A tyrosine on a helix of the target, a clostripain-related cysteine peptidase from Bacteroides, stood beside an exposed strand edge. A 69-residue minibinder was modelled pairing with that edge and spreading over the neighbouring loops and helices. The structures were computed, and every effect described here rests on a model's assessment of the interface, not on measurement.

Target sequence: MMKSRLFLLLWMCCSVLLTACENEDPIPEPPVAGSRTVLAYLAADHRGTLNNLSSLALLDLEEMRLGMAKVNNSSNMRLLVYIDTDSSPRLIELKNEGGKLQETTVKTYENRNSVGVAETLEVFNDVFKNSEYRAESYGLIYWSHGDGWIPNPLPSTRWVGQDTGSGTHYMNIEDLVTILSADAVPHFDFVLFDACFMQSIEVAYALRNFTDYYIGSPTEIPGPGARYDVLVPALFSDGEVALKVAAAYYEPYKKIYNGGSGISNTNWTGGVSVCALQSSVLESLASITKQVLSENVDTN

Starting binder, the first parent sequence: PPVAFYHNHPKFLSHLKDVEFDDDFEYADDEIDFKDSDSFLFPLTFGDYILFVKKDKNGKIQVKVKKID

The first variant carried N8I. The binder's loop asparagine had rested against target Y250 and Y257 and hydrogen-bonded to the backbone of V272. The swap was predicted to leave binding about the same and was not kept. Isoleucine retained both tyrosine contacts and the main-chain pairing with V272, which suggested that the lost side-chain bond was dispensable.

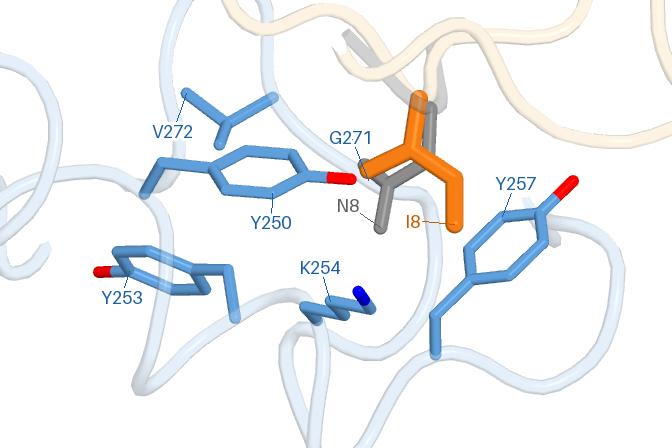
N8I is shown near target Y250, Y257 and V272, with the old side chain gray, the new one orange and target residues blue. In every panel, a dashed line is a polar contact in that particular model; the description keeps to bonds found in a majority of the models.

P10T altered the binder's first helix, where proline had only grazed target G259, G260 and G270. It was predicted to boost binding, and the variant became the parent sequence. Threonine hydrogen-bonded to target Y257 and the backbones of G260 and G270. Glycine-rich loops leave their main chain accessible, and threonine probably exploited this with a hydroxyl and a backbone NH, both absent from proline.

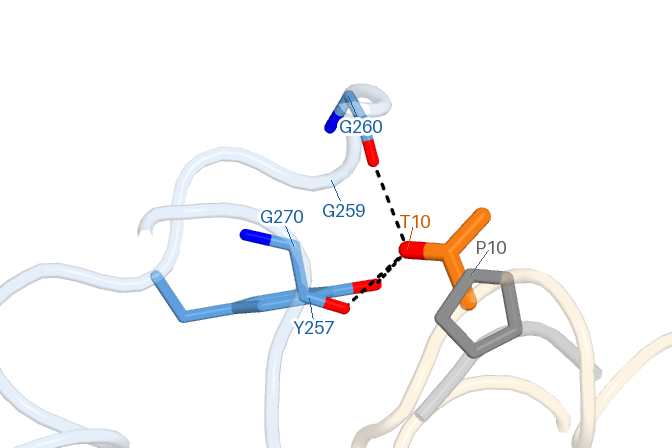
P10T is shown with target Y257, G259, G260 and G270.

Y6L+T10R replaced that threonine together with a first-strand tyrosine, which had lain against target A246, A247 and Y250 and paired with the backbone of V274. The combination was predicted to diminish binding and was dropped. Leucine lost the packing and pairing, while arginine merely brushed target S261. Losing the threonine's hydrogen bonds was a plausible cause, though the variant did not separate the swaps.

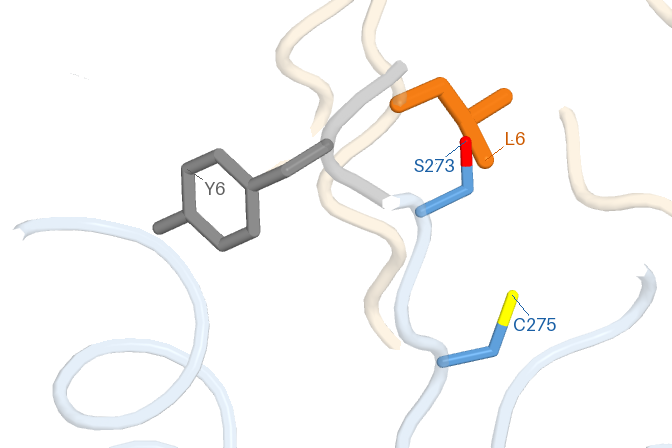
Y6L is shown near target S273 and C275, with the old binder laid onto the new pose.

In T45I+D48F, the binder's third-strand threonine had made main-chain bonds to target Q199 and I201 and touched P218, whereas the loop aspartate had no consistent partner. Binding was predicted to diminish, and the parent sequence stayed. The variant could not be placed reliably on the target, so contacts could not explain the loss or assign it to either swap.

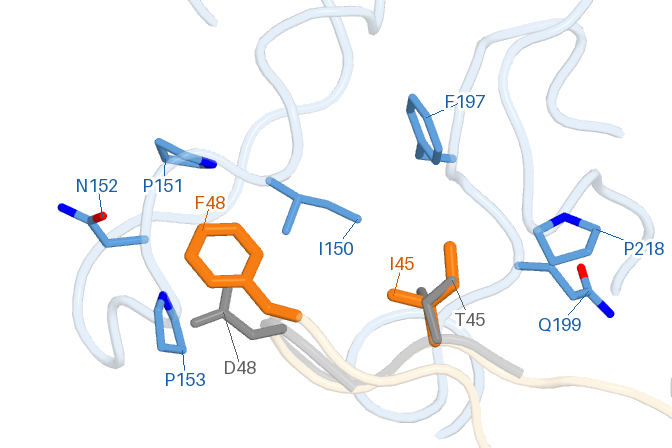
T45I+D48F is shown with target residues including F197, Q199 and P218.

L13V shortened a residue of the binder's first helix that had only skimmed target Y257. This was predicted to diminish binding greatly, and leucine was retained. No dependable bound arrangement emerged, and so faint a contact hardly explained the effect. Perhaps leucine supported the binder's own fold, where valine, branched close to the backbone, would suit a helix less well.

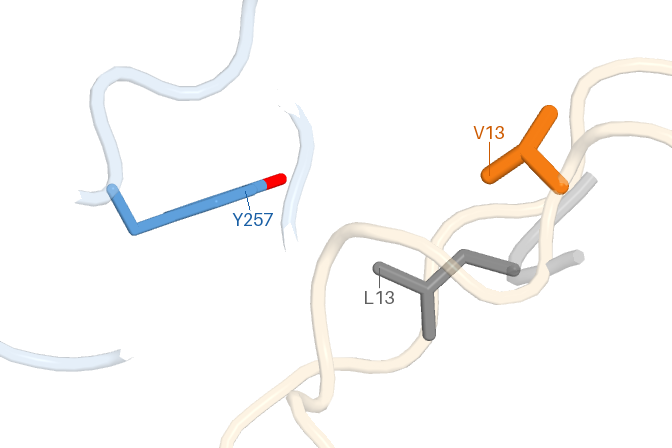
L13V is shown beside target Y257, with the variant laid onto the earlier design's pose.

T10S removed a methyl group from the threonine bonded to target Y257, G260 and G270. Predicted binding held steady, and threonine remained. Serine still bonded to all three and also to the backbone of G259, implying that the hydroxyl and main chain mattered more than the methyl.

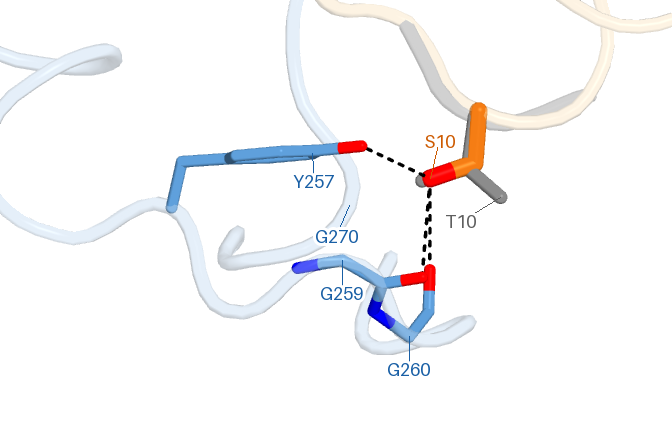
T10S is shown among target Y257, G259, G260 and G270.

P43A changed a proline in the binder's third strand that had leaned on target P218. The swap was predicted to boost binding greatly and entered the parent sequence. Alanine kept that contact, while binder F5 gained packing against target P218 and V274. Proline restricts the backbone and fits strands poorly, so its removal may have let the sheet settle better against the target.

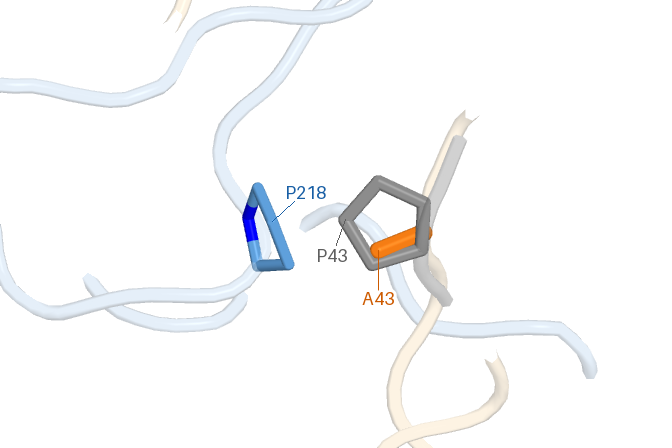
P43A is shown next to target P218.

H7T fell in the binder's first strand, where histidine had rested on target S273. Predicted to boost binding, it was carried forward. Threonine preserved the packing and hydrogen-bonded to S273 and the backbone of V272; farther away, binder K35 gained a salt bridge with target E240. A short, strand-favoring side chain with a hydroxyl apparently suited the closely paired strands.

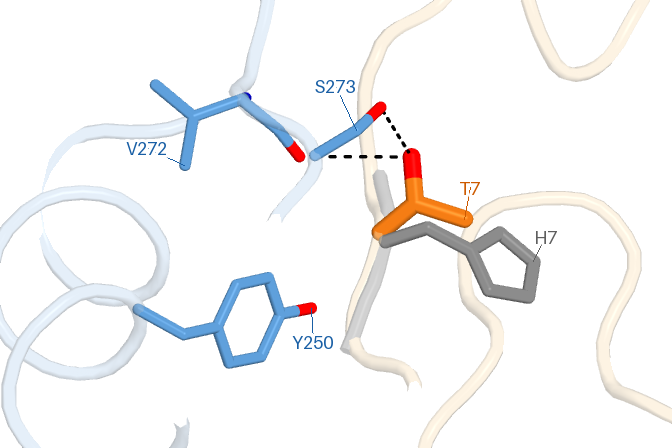
H7T is shown with target Y250, V272 and S273.

F12L+L44M combined swaps in the binder's first helix and third strand. The phenylalanine had touched target T219, and the leucine Q199, I201 and L285. Together they were predicted to boost binding, giving a new parent sequence. Binder L12 still met T219, while M44 kept Q199 and I201, left L285 and reached S200 and L277. Flexible methionine may have fitted this hollow better, but neither swap could be credited alone.

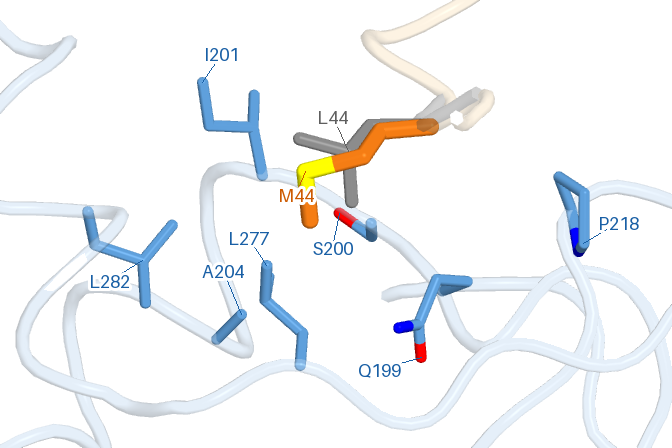
L44M is shown with target residues including Q199, S200, I201 and L277.

Y6A removed the binder ring that had covered target A246, A247, Y250 and V274. Predicted binding was essentially unchanged, and tyrosine stayed. Alanine still touched Y250 and, unlike leucine in Y6L+T10R, kept the backbone bond to V274. Strand pairing therefore seemed more important here than the ring, and suspicion for that earlier loss shifted toward T10R without settling the matter.

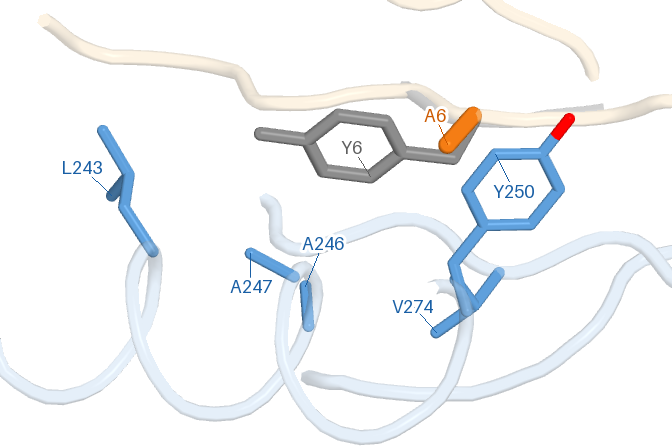
Y6A is shown with target L243, A246, A247, Y250 and V274.

D33V replaced an aspartate in the binder's second strand that had no lasting target contact. It made little difference to predicted binding and was set aside. Valine only glanced off target Y250, probably burying too little surface to matter.

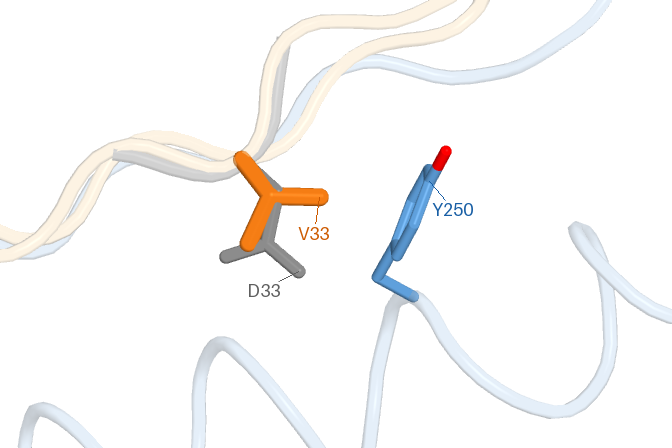
D33V is shown near target Y250.

T45N changed the binder threonine that had paired with target Q199 and I201 and touched P218. Modelled binding stayed level, and the parent sequence was unaltered. Asparagine preserved the pairing, added packing against target F197, Q199 and S200, and bonded to the backbone of P218. The extra contacts brought no evident gain, consistent with a position that worked mainly through its main chain.

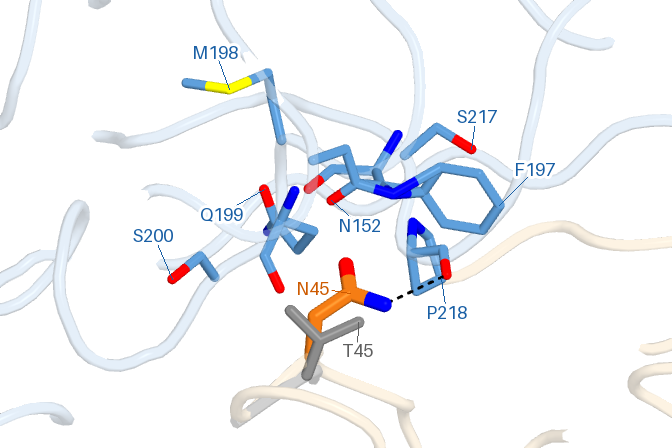
T45N is shown with target residues including F197, Q199, S200 and P218.

F42L trimmed a third-strand side chain of the binder that had spanned target C275, L277 and L285. The prediction was for similar binding, and the swap was not adopted. Leucine held only the C275 contact, so the ring's full reach appeared unnecessary.

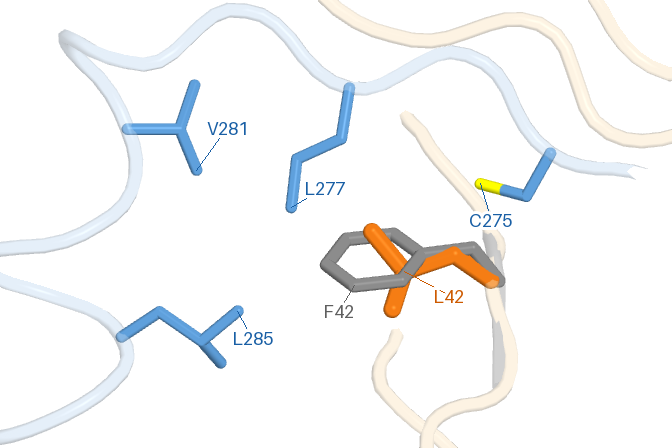
F42L is shown with target C275, L277, V281 and L285.

T7H restored histidine where the binder's threonine had bonded to target V272 and S273. The reversal was predicted to diminish binding, so threonine stayed. Histidine lay against S273 but made neither hydrogen bond, supporting the inference that those bonds underlay threonine's advantage.

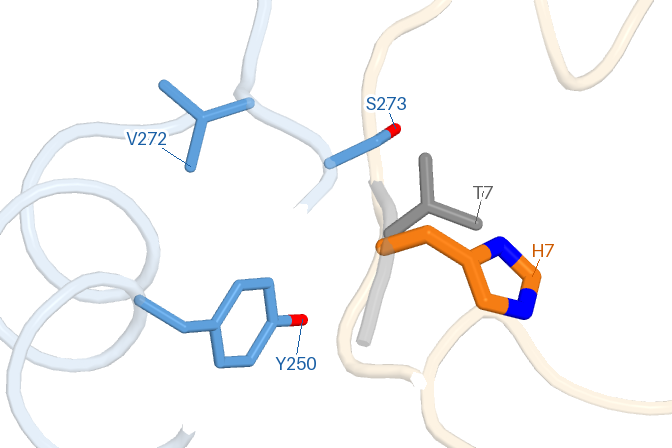
T7H is shown with target Y250, V272 and S273.

The best design overall carried H7T+P10T+F12L+P43A+L44M, a set predicted to boost binding greatly over the start.

Its sequence: PPVAFYTNHTKLLSHLKDVEFDDDFEYADDEIDFKDSDSFLFAMTFGDYILFVKKDKNGKIQVKVKKID

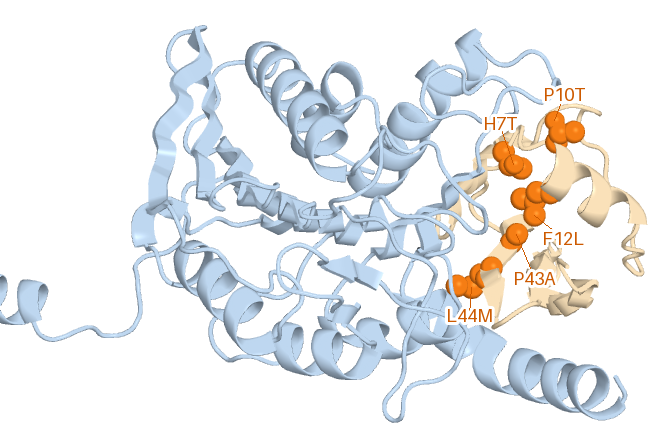
The whole final complex is shown with the target pale blue, the binder pale orange and side chains that differ from the start as orange spheres.

The predictions favored a binder that paired its backbone with target V272, V274 and A276 through positions 8, 6 and 4, and with Q199 and I201 through position 45. Small hydroxyl-bearing side chains suited the exposed target backbone: threonine at binder position 7, and threonine or serine at 10. In the third strand, the models preferred alanine at 43 between nonpolar residues at 42 and 44, with methionine at 44 favored in company with leucine at 12. Binder positions 6, 8, 33, 42 and 45 tolerated the single swaps tried. The predictions argued against proline at 10 or 43, histidine at 7, valine in place of leucine at 13, and the combinations Y6L+T10R and T45I+D48F.